Engineer: This site on 5-formyltetrahydrofolate cyclo-ligase from a Tissierellia bacterium mixes greasy side chains with charged ones and exposed backbone. How can a nanobody cover the former while satisfying the polar groups?

Target: MSQNEKKTIRQQILEKRGKFFVTEDVEQASCVIMNRLKDEPAYQQAQTIMCFISFGTEVDTHQFIKQALHEGKRILVPYIASKKDGMKTSEIKDFSELEIGYFNILTPKSDYLRLTEERPDLVIVPGVAFSKDGYRIGYGGGFYDRYLGDQTDPSPRIAIGFQLQVVEQVPVEPFDIAVDKLITEQTVYTFAGQEAD

Starting nanobody: QVKLEESGGGSVQAGGSLRLSCAASGHIYGLHVMGWFRQVPGKEREGVARILIGGDISWYADSVRDRFTISQDNAKNTVYLQMNSLKLEDTAIYYCTLKASFVIDPSEKRYVWGQGTQVTVSS

Modelled complex:
């Protein structure tokens, strides 16, 4: 039941994101999101950031990565050798170290592969849909939920997405991991670190 | 480096029709959008129509909706803008554009513009 509901929401949002992608507003929206991300204390304090390399109709992270490297931040990017192996991270030092790889997304060239289990100071989290209580629907592989769930000392986690990707509710499974914030071009959502007393 | 080759344009009386063409060549990585902007001298450029290449998603400015149709021929890497029921207000320089999802070589541009094609509508 929840898998079919996730699939329906995913398909609807990806369709909306595609329609937004062909407008002239998408570039400005990505720029606003990244400026808000750079204003976050978690970004400003981080030395090592794990950030996805945007693909398709996602919020554009390419210039953000280039700028963060230029500022002296260390950048870890996702690396997926196969679906069965799950998601690992590799440090890049320059955007030119990337090539088109698995799932036709950018991945480190083999000569520049620097796999690491280092805990990043900040994780930038992608998604297809985001709920107003901090959960998300990904692309279906569960890579981020497993990566974040395997952290013994959790990193701060900020999701980025367009406002059109925000929905009231998503189906939540016991292993799903909430993010701390979601940044859109319209606002910054801060999710409960508000614990019950 | 992606290059755009534009054709079409010219002069027509109000109510007439014109068809613009734009062919892309070079390496294009990932999803990309092609379309047209136009500029009336002394005014800012405005988007006219865009289409997601390889998909069926298109966008039109309100001023041209129902009069202009954007289409693609993927075998030729070419987009067409059919402009019907032309008005005096459609007089402008029309620029073909391509927006790539990303580039790998930092010397390449994600946003590519054609040289522009004059469209003149007379009464």
């Amino acid at each position: 039941m929840s898998q079919n509901e996730k699939k329906t929401i995913r398909q609807q949002i990806l369709e909306k994101r595609g329609k937004f992608f062909v407008t002239e507003d998408v570039e400005q929206a990505s720029c606003v999101i990244m400026n808000r991300l750079k204003d976050e204390p978690a970004y400003q304090q981080a030395q090592t950031i794990m950030c996805f390399i945007s693909f398709g109709t996602e919020v554009d992270t390419h210039q953000f990565i280039k700028q963060a490297l230029h500022e002296g931040k260390r950048i870890l990017v996702p690396y997926i050798a196969s679906k069965k192996d799950g998601m690992k991270t590799s440090e890049i030092k320059d955007f030119s170290e990337l090539e088109i790889g698995y799932f036709n997304i950018l991945t480190p060239k083999s000569d520049y592969l620097r796999l690491t289990e280092e805990r990043p100071d900040l994780v930038i989290v992608p998604g297809v849909a985001f709920s107003k209580d901090g959960y998300r629907i990904g692309y279906g592989g569960g890579f981020y939920d497993r990566y974040l769930g395997d952290q013994t000392d959790p990193s701060p986690r900020i999701a980025i997405g367009f406002q059109l990707q925000v929905v009231e509710q998503v189906p939540v499974e016991p292993f799903d991991i909430a993010v701390d914030k979601l940044i859109t071009e319209q606002t910054v959502y801060t999710f409960a670190g508000q614990e019950a007393d | 480096q992606v290059k755009l080759e534009e054709s079409g344009g010219g002069s027509v009386q109000a109510g007439g029709s014109l068809r613009l063409s734009c062919a892309a060549s070079g390496h294009i990585y990932g999803l990309h959008v092609m379309g047209w902007f136009r500029q009336v001298p002394g005014k800012e450029r405005e988007g006219v129509a865009r289409i997601l290449i390889g998909g069926d998603i298109s966008w039109y400015a309100d001023s041209v909706r129902d009069r202009f149709t954007i289409s693609q021929d993927n075998a030729k890497n070419t987009v067409y803008l059919q402009m019907n029921s032309l008005k005096l207000e459609d007089t402008a320089i029309y620029y073909c554009t391509l927006k790539a999802s990303f580039v790998i070589d930092p010397s390449e541009k994600r946003y590519v513009w054609g040289q522009g094609t004059q469209v003149t509508v007379s009464s």

Analyst: We can compare substitutions, numbering each chain sequentially rather than by an antibody scheme. All structures and outcomes here are predictions, untested by experiment.

Engineer: The first trial puts tryptophan in place of the binder's Ser58, which grazes target Val22, and glutamate in place of Lys99, which packs on target Phe21 and hydrogen-bonds to its backbone. What happens?

Analyst: The pair is predicted to be strongly deleterious, with no reliable pose. Glutamate cannot donate that bond and may be repelled by nearby target acids, but tryptophan could also be responsible.

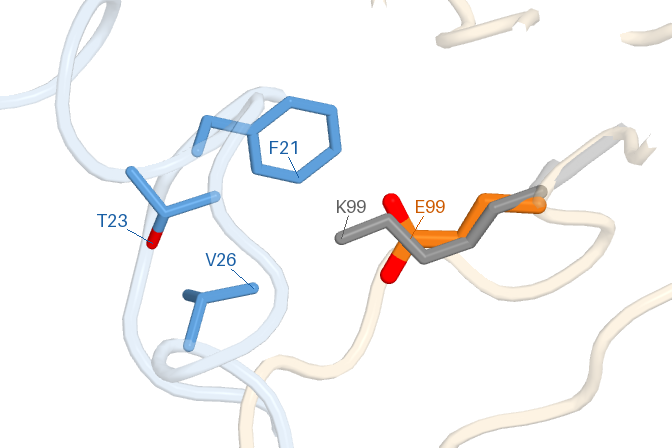
Glutamate in place of Lys99, overlaid on the earlier pose near target Phe21, with old side chains gray, new ones orange and target residues blue. Only one of the repeated predictions is pictured each time, with dashes for its possible hydrogen bonds; the discussion ignores those that don't recur across predictions.

Engineer: What about methionine in place of both Leu31, which touches target Gly56, and Lys99?

Analyst: The modelled interface improves, making this the running best. Both methionines pack on target Phe21, the pose shifts, and the binder's Arg45 forms salt bridges with target Asp25 and Glu27. Covering the ring with flexible nonpolar chains may help, though neither substitution is isolated.

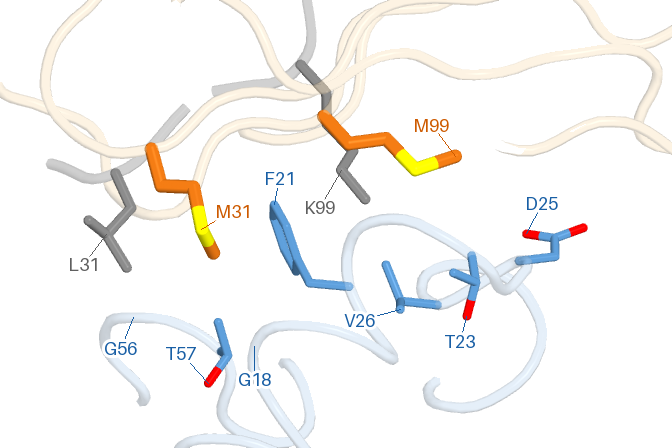
Methionine in place of Leu31 and Lys99, near target Phe21 and Gly56.

Engineer: And histidine in place of Phe102, which now only brushes target Asn104?

Analyst: It comes out ahead in the prediction and is carried forward. Histidine lightly touches target Phe55, Gly56 and Asn104, while the binder's Ser101 gains packing on target Phe21. A smaller, polar ring probably suits these loops and their exposed backbone.

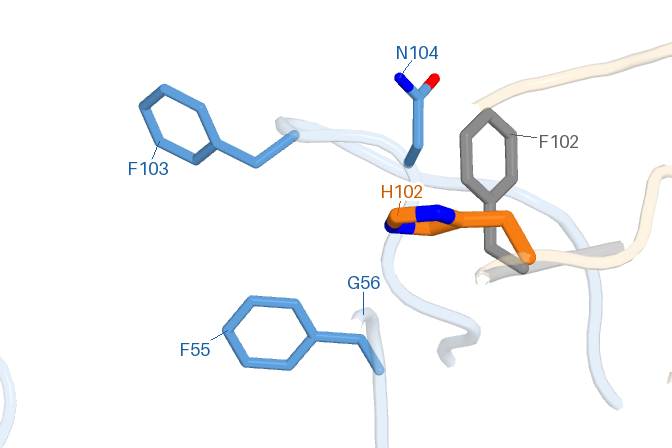
Histidine in place of Phe102, beside target Phe55, Gly56 and Asn104.

Engineer: Tyr29 hydrogen-bonds to target Asn104, and Met31 rests on target Phe21. What about phenylalanine in place of each?

Analyst: The modelled interface deteriorates sharply, and no dependable pose emerges. Losing tyrosine's hydroxyl could cost the bond, or a rigid ring at 31 could crowd the target.

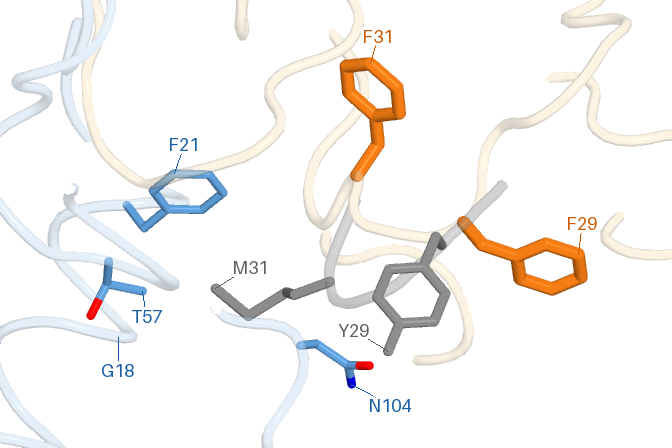
Phenylalanine in place of Tyr29 and Met31, overlaid on the earlier pose near target Phe21 and Asn104.

Engineer: Next is isoleucine in place of Ala100, which skims target Phe21, with phenylalanine in place of Arg110, which bonds to the target's Gly56 backbone and Asp60.

Analyst: This falls far behind in the prediction, without a convincing pose. Phenylalanine cannot replace arginine's salt bridge, a plausible cause, although isoleucine's bulk may contribute.

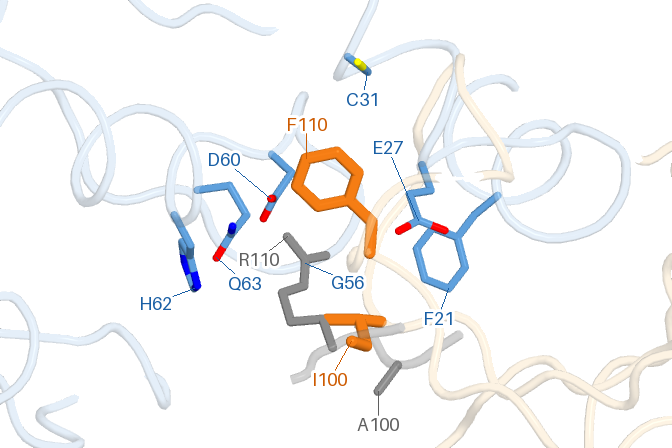
Isoleucine in place of Ala100 and phenylalanine in place of Arg110, overlaid on the earlier pose near target Phe21, Gly56 and Asp60.

Engineer: How does alanine fare in place of Val33, which packs on target Phe21 and Val22?

Analyst: It is predicted to weaken binding greatly. Alanine still meets target Phe21 but no longer reaches Val22, suggesting that valine's two methyl groups fill important space.

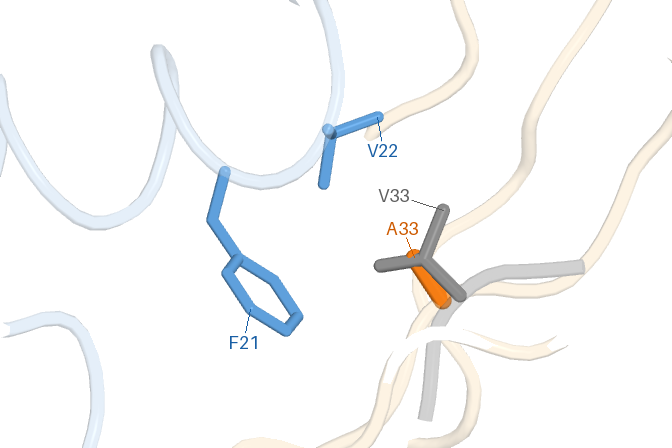
Alanine in place of Val33, beside target Phe21 and Val22.

Engineer: And aspartate in place of Tyr111, which lies against target Val26, Glu27 and Asp60?

Analyst: That is predicted to be highly deleterious, leaving the pose uncertain. It removes a broad ring and brings negative charge toward two acids, which probably repel it.

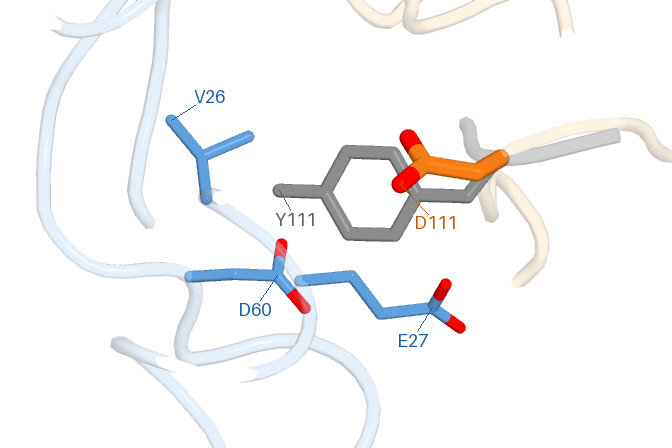
Aspartate in place of Tyr111, overlaid on the earlier pose near target Val26, Glu27 and Asp60.

Engineer: Ser101 packs on target Phe21 and shares a backbone hydrogen bond with target Gly56. What about valine in place of Ser101, with phenylalanine in place of Arg110?

Analyst: The modelled interface deteriorates badly, with no trustworthy pose. Both trials with phenylalanine at 110 go this way, which casts suspicion on losing arginine without clearing valine.

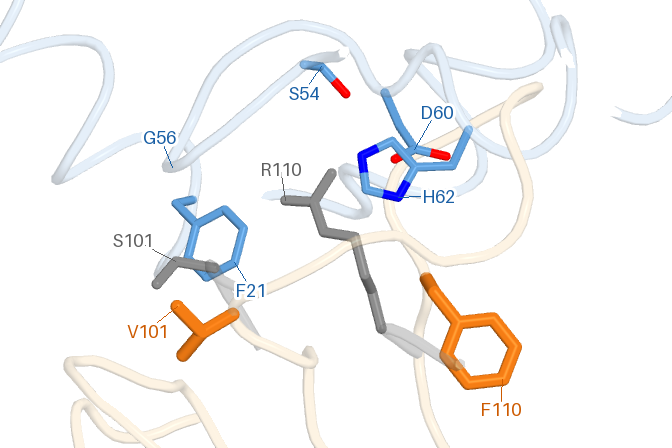
Valine in place of Ser101 and phenylalanine in place of Arg110, overlaid on the earlier pose near target Phe21, Gly56 and Asp60.

Engineer: Now take threonine in place of the binder's Gly55, which has no lasting contact, and histidine in place of Met99, which packs on target Phe21.

Analyst: The pair comes out far ahead in the prediction and becomes the running best. Histidine keeps that packing and hydrogen-bonds to target Glu27, plausibly serving both a nonpolar and an acidic neighbor. Threonine makes no steady contact, but an indirect contribution remains possible.

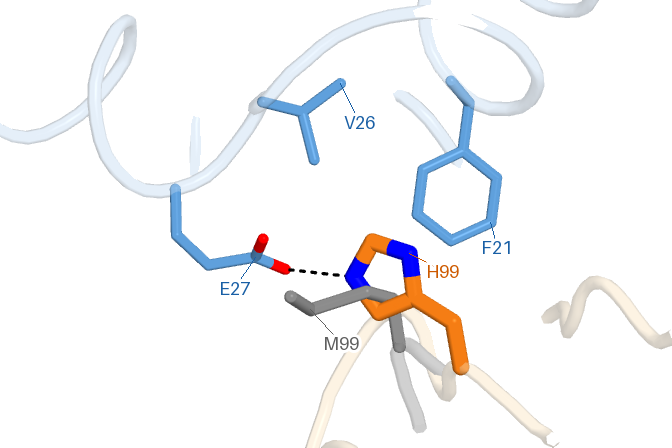
Histidine in place of Met99, near target Phe21, Val26 and Glu27.

Engineer: What about isoleucine in place of Arg50, which hydrogen-bonds to the backbone of target Val22?

Analyst: Predicted binding weakens severely, and no credible pose remains. Isoleucine lacks both reach and a side-chain donor, so that bond may be an anchor.

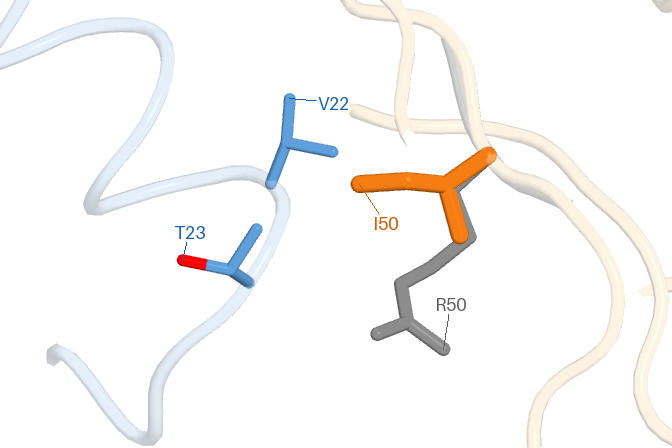
Isoleucine in place of Arg50, overlaid on the earlier pose near target Val22 and Thr23.

Engineer: His99 bridges target Phe21 and Glu27, while His102 now hydrogen-bonds to target Ser54. Suppose we have arginine in place of His99 and phenylalanine in place of His102?

Analyst: They come out far behind in the prediction. Arginine gains a salt bridge to target Glu27 and bonds to target backbone, but stops packing on Phe21. Phenylalanine meets target His62, Ile100 and Leu106 without the Ser54 bond. The new contacts apparently do not repay the losses.

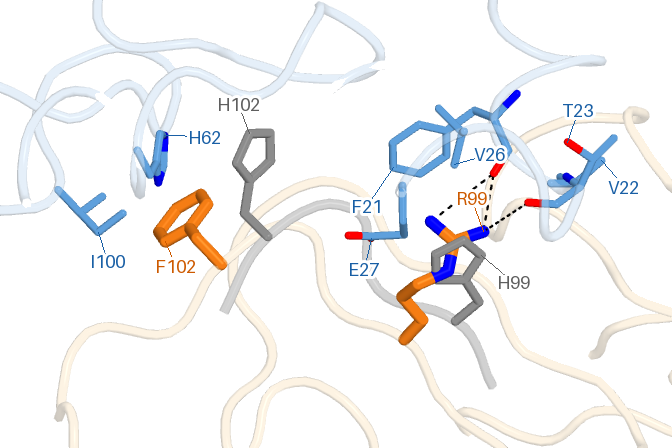
Arginine in place of His99 and phenylalanine in place of His102, near target Phe21, Glu27, His62 and Ile100.

Engineer: And phenylalanine in place of Gly30, which lacks a steady partner, with tyrosine in place of Leu52, which packs on target Gly18 and Phe21?

Analyst: The combination is predicted to be very deleterious. Phenylalanine hardly reaches target Asn104, and tyrosine lies on target Phe21 and Val22. The pose shifts and the binder's Tyr29 loses its hydrogen bond, perhaps because of the added bulk.

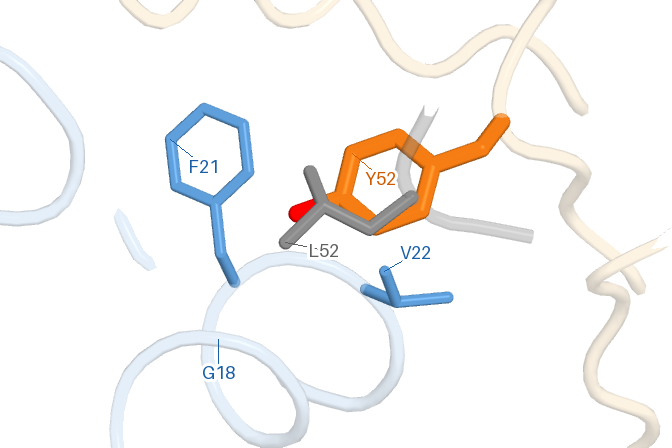
Tyrosine in place of Leu52, near target Gly18, Phe21 and Val22.

Engineer: Tyr29 now packs on target Ile100 and bonds to the target's Asn104 backbone. What about isoleucine in place of Tyr29 and aspartate in place of Gly30?

Analyst: The modelled interface deteriorates greatly. Isoleucine keeps only target Ile100, while aspartate packs on target Phe55 and bonds to the Gly56 backbone. Losing tyrosine's bond or glycine's flexibility may outweigh those gains.

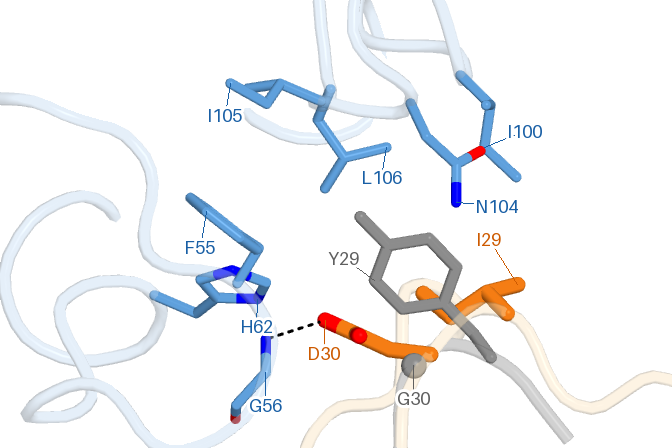
Isoleucine in place of Tyr29 and aspartate in place of Gly30, near target Phe55, Gly56, Ile100 and Asn104.

Engineer: What of threonine in place of Gly30, with aspartate in place of Leu52, the neighbor of target Gly18 and Phe21?

Analyst: The prediction puts this far behind. Neither new residue holds a contact, and the pose moves. A short, charged side chain is probably a poor cover for that nonpolar patch.

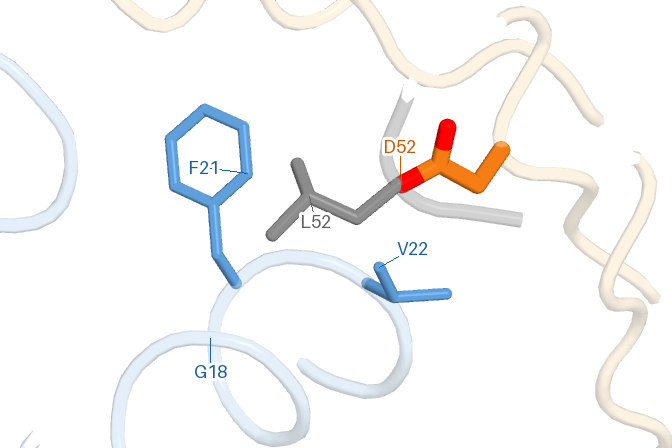
Aspartate in place of Leu52, near target Gly18, Phe21 and Val22.

Engineer: How about proline in place of Val33, on target Phe21 and Val22, and glutamine in place of Ile51, which grazes target Val22?

Analyst: They are predicted to weaken binding substantially. Both keep their contacts, though the binder's His99 leaves target Phe21. The contacts explain little here; strain within the nanobody is possible.

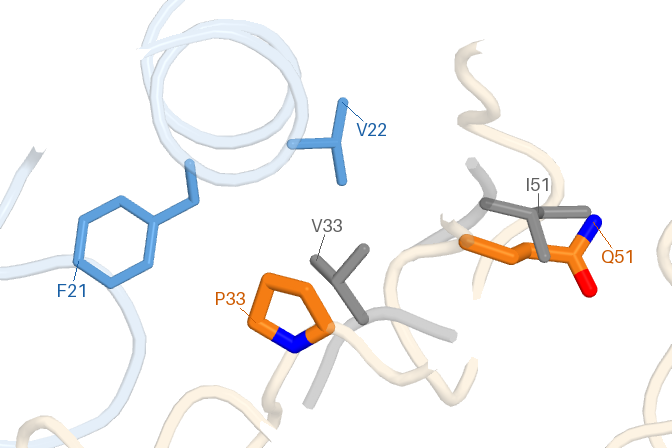
Proline in place of Val33 and glutamine in place of Ile51, near target Phe21 and Val22.

Engineer: Then histidine in place of Tyr29, the partner of target Ile100 and Asn104, and glutamine in place of Arg110, now salt-bridged to target Glu27 and Asp60?

Analyst: A large deterioration of the modelled interface follows. Histidine just brushes target Ile100, glutamine just brushes target Asp60, and the pose shifts. Shorter reach and lost charge could both matter.

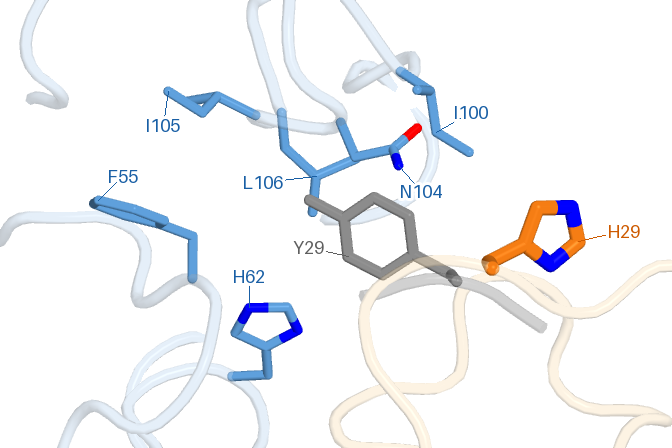
Histidine in place of Tyr29, near target Ile100 and Asn104.

Engineer: And glutamine in place of both Leu52 and Ser101, which each touch target Phe21?

Analyst: That comes out plainly behind in the prediction. Gln52 moves to target Val22, while Gln101 contacts target Phe21, Gly56 and Thr57. The shifted pose costs the binder's Tyr29 its hold on target Ile100 and Asn104, which may offset the additions.

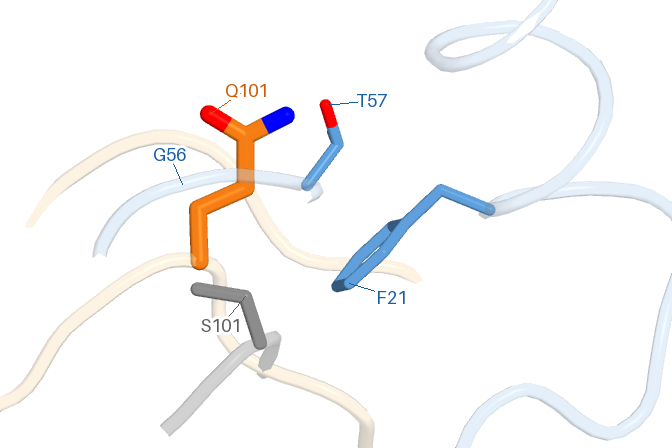
Glutamine in place of Ser101, near target Phe21, Gly56 and Thr57.

Engineer: Which design is best overall?

Analyst: The one carrying Met31, Thr55, His99 and His102. It is far ahead of the start in the prediction, with a confidently modelled interface.

Final nanobody: QVKLEESGGGSVQAGGSLRLSCAASGHIYGMHVMGWFRQVPGKEREGVARILIGTDISWYADSVRDRFTISQDNAKNTVYLQMNSLKLEDTAIYYCTLHASHVIDPSEKRYVWGQGTQVTVSS

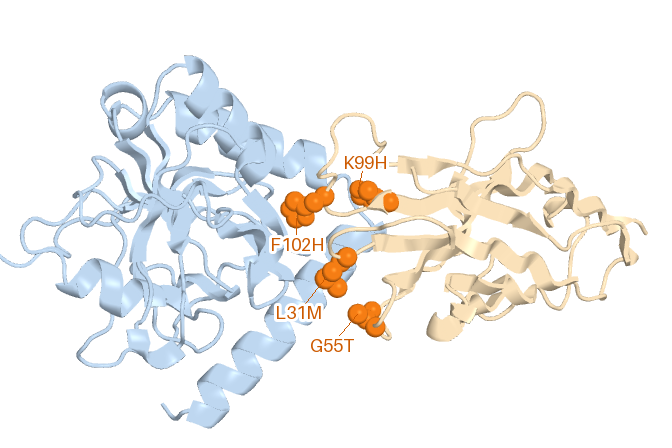
The final complex, with the target pale blue, the binder pale orange and side chains that differ from the start as orange spheres.

Engineer: So what does this target want from a binder?

Analyst: The predictions favor close packing around the target's Phe21 and Val22, supplied by the binder's Val33, Leu52 and His99, with polar partners alongside. These are Arg50 for the target's Val22 backbone, Tyr29 for its Asn104 backbone, His102 for its Ser54, and His99 and Arg110 for its acidic Glu27 and Asp60 patch.

Single substitutions argue most directly against shrinking binder position 33, making 50 nonpolar or putting an acid at 111, and for histidine over phenylalanine at 102. Paired ones suggest, less certainly, keeping Tyr29, Gly30, Leu52 and Arg110, and not trading these established contacts or this flexibility for extra bulk.